Substitutions in an antibody Fv against a Spirosoma DUF2442 protein

Target, a DUF2442 domain-containing protein from Spirosoma: MSPEPVSISELPVLANVWIDDSRVHFDLEDGRSVAWPLSWSVILTNATPEQRQRFSFSAYHVFWDELDEIIGIKNVLYPPTRLTSKQERLAT

Starting Fv, with the heavy chain (HC) and light chain (LC) each numbered sequentially: VH: QVQLVQSGAEVKKPGASVKVSCKASGYTFTRSEINWMRQAPGQGLEWMGWIRPNVGNTTYADKFQGRVTFTLDTSISTAYMELSRLRSDDTAVYYCARTLQDYEPPGGGLDIWGQGTLVTVSS VL: DVVMTQSPLSLPVTLGQPASISCRSSQSLLYDDDDSDLHWYLQKPGQSPQLLIYLASNRFSGVPDRFSGSGSGTDFTLKISRVEAEDVGVYYCMQSYKRPHTFGQGTKLEIK

Folding the sequences together gives this model.
């Protein structure tokens, strides 16, 4: 089941987002929490701790507008074989 | 069915505050951002910011930071926008609108709008 | 902030003829290879804005098929294949790629 795409109406929404020294943490309304390594985004890795903390999020996406980085929960939960961030997806 | 209904028009003096309500019905209030916009008479639309109803986290456009506050009462599916220290150039129609519930692209279009609330600030 | 520039700002059109409105952004709005975070609204006289097109080219539910959107990245176009009297109003593009979300200046469509 896990390789099949999840329909848009079935994705959990973000309940909270927070970032520590090594990971981005996504708390979901369905009760799950997912930790995503900063090292998977070159943009976030190269940012200062203060820049990493300047984000906003919608129901399904986290935005670092200053850094031009966007991470969507769909790709966090169901990553493509190679890519986990907007910057990496656009480079291919 | 899906609708956002706003409170009625307000007349205020400079220096006062105004609080506009936006009541949602016909959809799951907690799954979409409530966006606030304004439109001065004869002018275009300006985004003021948004709030996530289930979490209460907000983003304000820098122009309004420090003067605007978004709040919620989730028990009645209602969002509020309060603008303080009003000036005559705050005279505008204020709109709430929800973000289209589509999760593939970031920040979707605004599919449902309230009817607008005219706020007049006059000396 | 991302600047959205519409042209023309005033668009008189003969009933039944096509109309075209341009919107240009000061930076790319591409989310991925196919999707741009650009949306079109119509504000009819005395009404709230209504969504016409989302993600550059997707027609919102209930919008007549004479409306279509195209473009990607920085250059976008809204087309009306045959203008009807009910199409009168002000058309806005809006980007949702970055906060603050920003609108174009508006294009006022009138029947001449």
């Amino acid at each position: 089941m896990s390789p099949e795409p999840v329909s848009i109406s079935e994705l959990p929404v973000l309940a909270n987002v927070w970032i520590d020294d090594s990971r981005v943490h996504f708390d979901l309304e369905d009760g799950r929490s997912v930790a995503w390594p900063l090292s998977w985004s070159v943009i976030l890795t190269n940012a200062t701790p203060e820049q990493r903390q300047r984000f906003s999020f919608s129901a399904y996406h986290v935005f670092w507008d200053e850094l031009d980085e966007i991470i969507g929960i769909k790709n966090v939960l169901y990553p493509p074989t190679r890519l986990t961030s907007k910057q990496e997806r656009l480079a291919t | 069915q899906v609708q956002l209904v706003q409170s009625g028009a307000e007349v205020k003096k400079p220096g006062a505050s105004v609080k506009v309500s936006c009541k949602a019905s016909g959809y799951t209030f907690t799954r979409s951002e409530i966006n606030w916009m304004r439109q001065a008479p004869g002018q275009g639309l300006e985004w003021m910011g948004w709030i996530r109803p289930n979490v209460g986290n907000t983003t304000y456009a820098d122009k309004f930071q420090g003067r605007v506050t978004f709040t919620l009462d989730t028990s009645i599916s209602t969002a509020y926008m309060e603008l303080s220290r009003l000036r005559s150039d705050d005279t505008a129609v204020y709109y709430c609108a929800r973000t289209l519930q589509d999760y593939e692209p970031p920040g979707g279009g605004l599919d449902i709008w309230g009817q607008g609330t005219l706020v007049t600030v006059s000396s | 902030d991302v600047v959205m520039t519409q042209s023309p700002l005033s668009l008189p059109v003969t009933l039944g003829q096509p109309a075209s409105i341009s919107c240009r952004s000061s930076q790319s709005l591409l989310y991925d290879d196919d999707d741009s975070d650009l949306h079109w609204y119509l504000q009819k006289p005395g009404q709230s804005p209504q969504l016409l097109i989302y993600l550059a080219s997707n027609r919102f539910s209930g919008v007549p098929d004479r409306f279509s959107g195209s473009g990607s990245g920085t250059d976008f176009t809204l087309k009306i294949s045959r203008v009807e009297a009910e199409d009168v109003g002000v058309y806005y593009c809006m980007q949702s790629y970055k906060r603050p979300h920003t609108f174009g200046q508006g294009t006022k469509l009138e029947i001449k």

All structures and binding effects described here were predicted by computer, and none was measured in a laboratory.

1. The first round paired HC R52Y with LC Y97R. HC R52, in CDR-H2, had rested against target F57, S58 and A59 and hydrogen-bonded to the backbone of L14 and S58. LC Y97, in CDR-L3, had contacted target I70 and K86. Computed binding went up, and this variant became the working design. HC Y52 kept the packing and the bond to target L14, while LC R97 formed a salt bridge with target D68. A ring suited to the target's loops and a new charge pair may each have helped, but their effects were not separated.

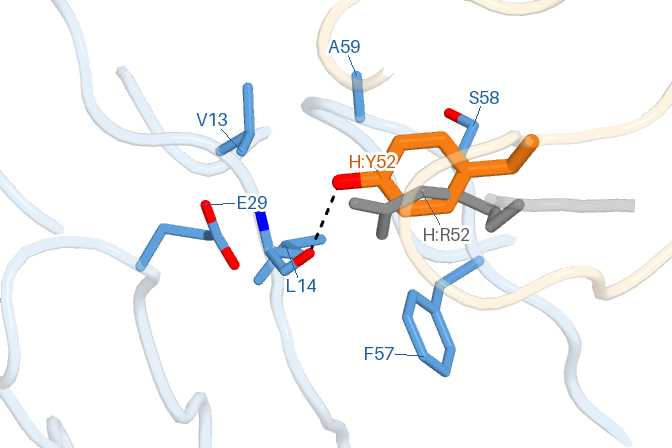
HC R52Y near target L14, F57, S58 and A59, with the old side chain in gray, the new one in orange and target residues in blue. Dashes in these pictures mark polar contacts in a single prediction; the description keeps to bonds found in a majority of the models.

2. HC R31K and LC R97K exchanged arginines for lysines. HC R31, in CDR-H1, had lain against target V13 and hydrogen-bonded to Y60 and the L11 backbone, while LC R97 had paired with target D68. Computed binding went down, so neither substitution was kept. HC K31 retained only the contact with target V13, and LC K97 merely grazed target I70. Since charge was preserved, arginine's reach and hydrogen-bonding geometry probably mattered at one or both sites.

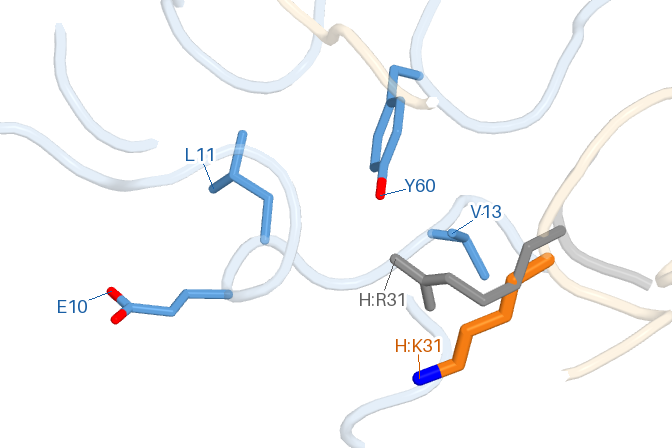
HC R31K beside target L11, V13 and Y60.

3. Next came HC R31L and HC Y103M. The arginine had contacted target L11, V13 and Y60, and the tyrosine, in CDR-H3, had nestled among target I8, L11, Y60 and K74. The pair lowered computed binding and was set aside. Leucine still met target V13 but lacked the hydrogen bonds, and methionine only brushed target I8 and Y60. Either loss could account for the decline.

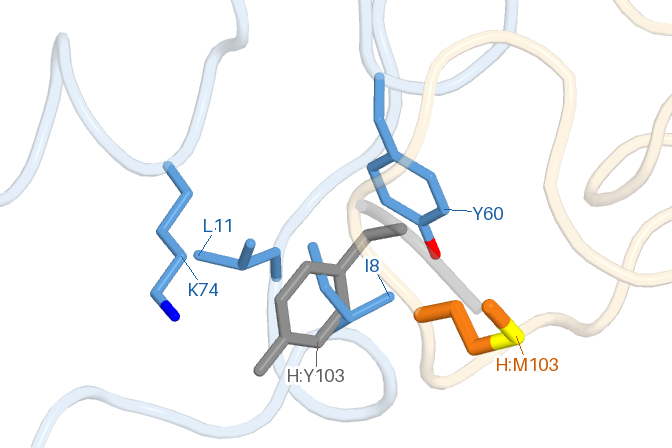
HC Y103M with target I8, L11, Y60 and K74.

4. HC N54Y was tested alone. This CDR-H2 asparagine had hydrogen-bonded to the backbone of target L14. Computed binding rose, and the substitution entered the working design. The tyrosine spread over target V13, A15 and E29, and nearby HC Y52 gained packing against target L14. Covering this partly nonpolar patch with a broad ring was apparently worth more than the hydrogen bond given up.

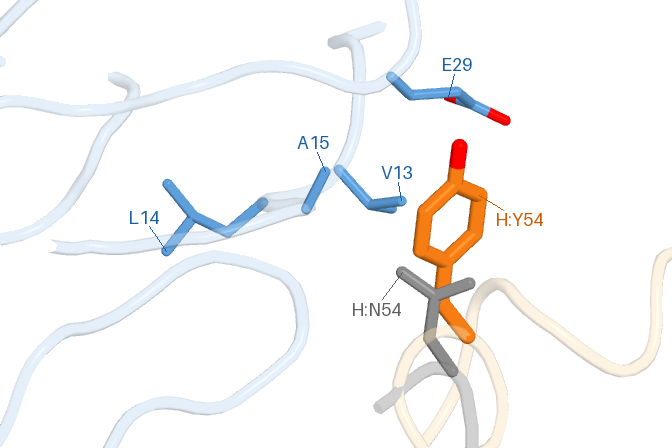
HC N54Y beside target V13, L14, A15 and E29.

5. HC E33F replaced a CDR-H1 glutamate that had sat against target S58, hydrogen-bonding to it and to the backbone of A59. Computed binding fell sharply, and the glutamate stayed. The variant could not be placed reliably, so its contacts were unknown. Plausibly, a bulky ring unable to make the glutamate's hydrogen bonds was a poor fit for this polar site.

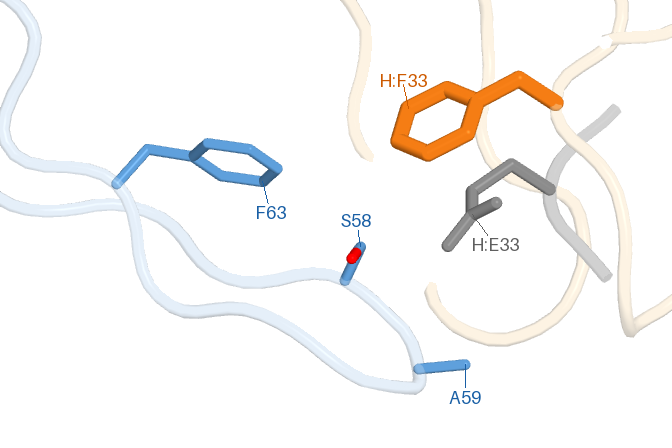
HC E33F with target S58, A59 and F63.

6. This round combined HC Y52M and HC Y103I. HC Y52 had covered target V13, L14, F57, S58 and A59, whereas HC Y103, in the working design's current model, only skimmed target I8. Computed binding was essentially unchanged, and both tyrosines were retained. Methionine kept just the contact with target S58, and isoleucine stayed marginally in touch with target I8. Gains elsewhere may have offset the lost packing: HC N57 settled against target F57, HC D102 hydrogen-bonded to target S9, and LC K98 met target D65.

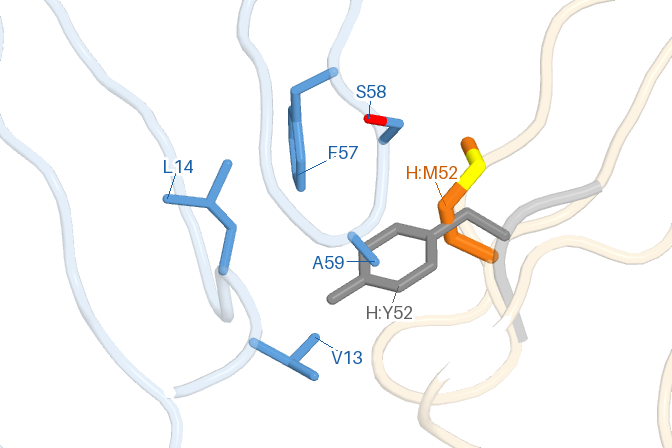
HC Y52M among target V13, L14, F57, S58 and A59.

7. HC Y54N was accompanied by LC D33G. The tyrosine had covered target V13, A15 and E29, while the aspartate, in CDR-L1, had no lasting contact with the target. With these substitutions computed binding went down, and the working design stood. HC N54 regained its bond to the target L14 backbone, and LC G33 remained unengaged. This mirrored round 4, making loss of the ring the likeliest cause.

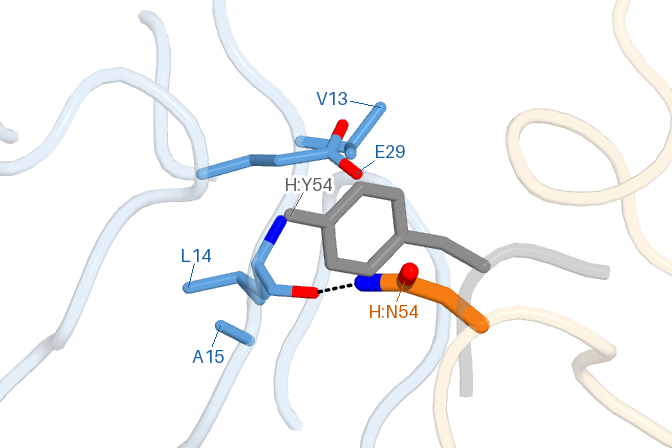
HC Y54N near target V13, L14, A15 and E29.

8. HC Y54V and HC N57E both lay in CDR-H2. The tyrosine had rested on target V13, A15 and E29, and the asparagine had hydrogen-bonded to the backbone of target F57. A large drop in computed binding followed, and the pair was discarded. Valine scarcely reached target L14 and A15, and neighbouring HC V55 lost its contact with target A15. Glutamate lay against target S56 without the backbone bond. Weakening several points along one loop may explain the size of the drop.

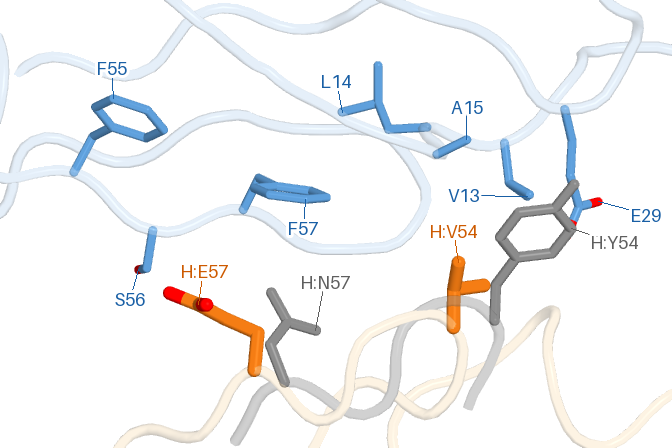
HC Y54V and HC N57E with target V13, L14, A15, E29, S56 and F57.

9. HC R31P was tried with HC Y54F. By now HC R31 had a salt bridge to target E29 and a hydrogen bond to the S9 backbone, besides its contacts with L11, V13 and Y60. HC Y54 had lain over target V13, A15 and E29. Computed binding declined, and neither substitution was carried forward. Phenylalanine preserved the ring's contacts, but proline only grazed target V13 and A59, and HC E33 lost its bond to target A59. Proline therefore seemed the more likely cause, although phenylalanine was never tested alone.

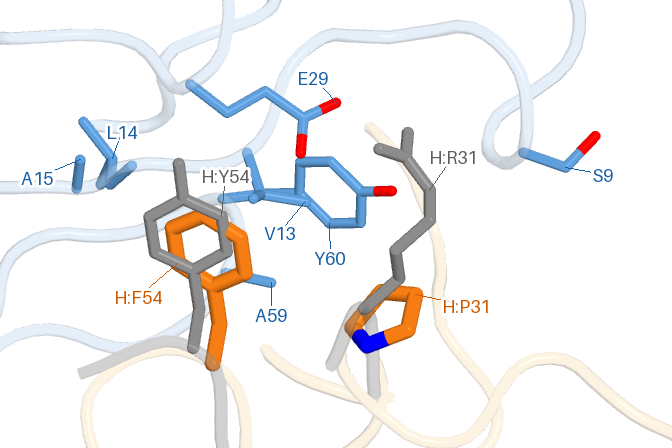
HC R31P and HC Y54F near target S9, V13, A15, E29, A59 and Y60.

10. In the light chain, LC D32Q replaced an aspartate in faint contact with target K86, and LC R97G replaced the arginine paired with target D68. Computed binding held about level, leaving the working design as it was. Glycine made only marginal contact with target I70, but glutamine hydrogen-bonded to target N75, and LC K98 and LC R99 gained packing against target D68 and D65, respectively. These gains may have compensated for the missing salt bridge.

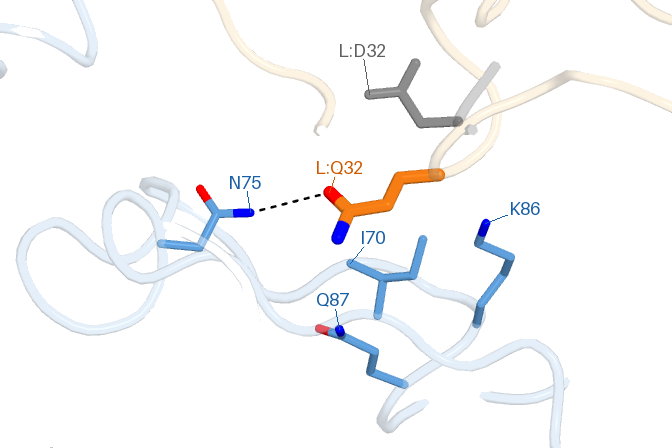
LC D32Q beside target I70, N75, K86 and Q87.

11. LC Y31Q and LC R99M were made together. The tyrosine had leaned on target I70, while the arginine had a salt bridge to target D65, a hydrogen bond to S56 and packing against F63. There was no appreciable change in computed binding, and the pair was not adopted. Glutamine still met target I70. Methionine kept the contact with target F63 and used its own backbone to hydrogen-bond to target D65, with which LC K98 also gained a hydrogen bond. A long neutral side chain thus seemed tolerable at LC 99.

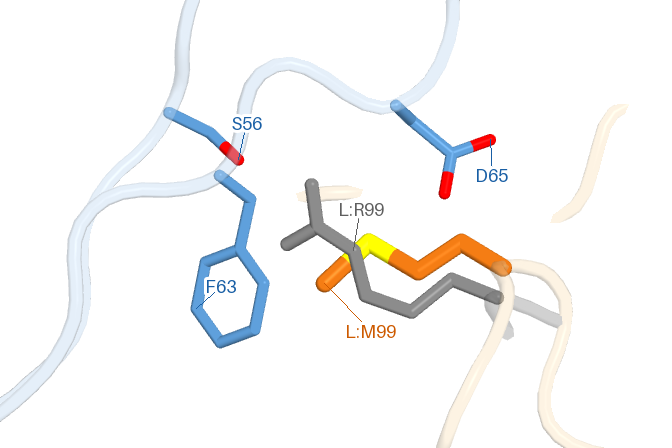
LC R99M with target S56, F63 and D65.

12. HC Y52I was coupled with LC R99S. The tyrosine had spanned target V13, L14 and F57 through A59, and the arginine had engaged target S56, F63 and D65. Computed binding went down steeply, so the variant was dropped. Isoleucine contacted only target S58, serine offered only a backbone hydrogen bond to target D65, and HC N57 lost its bond to target F57. Methionine had been tolerated at each position, so isoleucine's branching, serine's failure to reach target F63, or the combined losses may have been responsible.

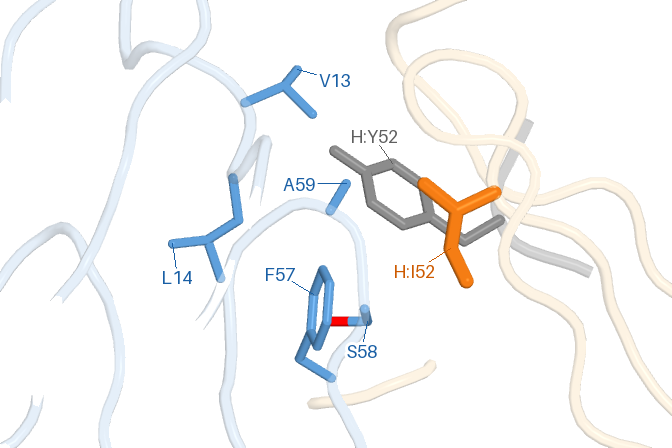
HC Y52I near target V13, L14, F57, S58 and A59.

13. This round joined HC P105V to LC Y31K. The proline, in CDR-H3, had lightly brushed target H61, and the tyrosine had rested against target I70. Computed binding went up, and both substitutions passed into the working design. Valine also just brushed target H61 and lysine found no steady partner, so their own contacts did not explain the gain. The effect may have been indirect, since HC Y103 gained packing against target Y60 and a hydrogen bond from its backbone to target H61, while LC K98 met target D65.

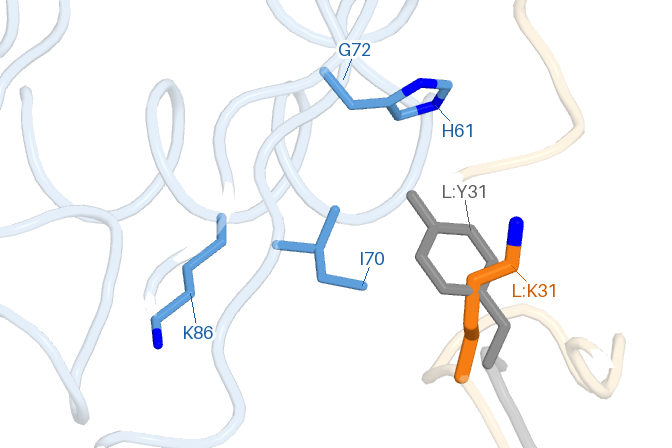
LC Y31K with target H61, I70, G72 and K86.

14. HC Y52N was combined with LC R97Y. HC Y52 had bridged the target loops carrying L14 and F57, and LC R97 had held target D68 through a salt bridge and a bond to its backbone, while also touching I70. The result was lower computed binding, and the working design was retained. Asparagine only skimmed target F57, S58 and A59. The new tyrosine contacted and hydrogen-bonded to target D68 without a charge pair, and the Fv shifted on the target. Reduced packing and the lost charge could both have contributed.

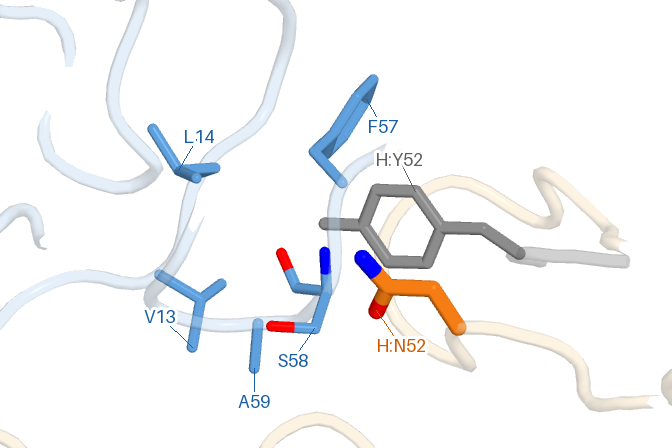
HC Y52N beside target V13, L14, F57, S58 and A59.

15. HC Y103T was made on its own. The tyrosine now lay against target I8, L11, Y60 and K74, with hydrogen bonds to H61 and the I8 backbone. Computed binding fell, and the tyrosine was kept. Threonine managed only a glancing contact with target I8 and was probably too short to cover the patch. Isoleucine may have been tolerated in round 6 because the ring was then scarcely engaged.

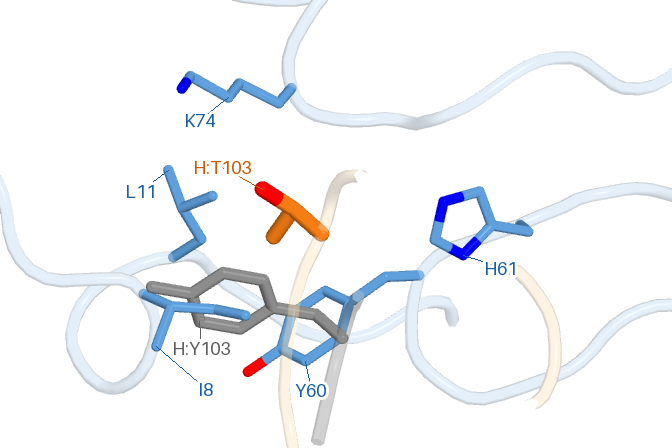
HC Y103T among target I8, L11, Y60, H61 and K74.

The best design overall came from round 13. It carried HC R52Y, N54Y and P105V together with LC Y31K and Y97R. Its computed binding was far above that of the start, and its interface was predicted with confidence.

Final Fv: VH: QVQLVQSGAEVKKPGASVKVSCKASGYTFTRSEINWMRQAPGQGLEWMGWIYPYVGNTTYADKFQGRVTFTLDTSISTAYMELSRLRSDDTAVYYCARTLQDYEVPGGGLDIWGQGTLVTVSS VL: DVVMTQSPLSLPVTLGQPASISCRSSQSLLKDDDDSDLHWYLQKPGQSPQLLIYLASNRFSGVPDRFSGSGSGTDFTLKISRVEAEDVGVYYCMQSRKRPHTFGQGTKLEIK

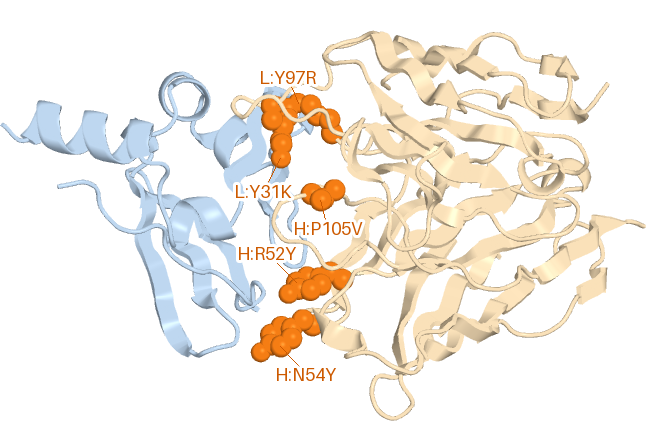
The whole final complex, with the target in pale blue, the binder in pale orange and side chains that differ from the start as orange spheres.

Against this target, the predictions favored broad rings on the loop surfaces. The clearest cases were HC Y54, over target V13, A15 and E29, and HC Y103, against target I8, L11 and Y60. HC Y52 was also favored, although it was only tested in pairs and methionine was tolerated. Beside these rings, the preferred polar residues were HC R31, reaching target L11, E29 and Y60, and HC E33, at target S58 and A59.

On the light chain, the favored design set LC R97, K98 and R99 against acidic target D65 and D68, though either arginine could be lost in variants that gained other contacts. HC W50 and P106, against target F63, and HC E104, paired with target K74, also carried the interface but were never varied. The predictions argued against a bulky nonpolar residue at HC 33 and small side chains at HC 54 or HC 103. On paired evidence alone, they also disfavored replacing HC R31 or putting isoleucine or asparagine at HC 52.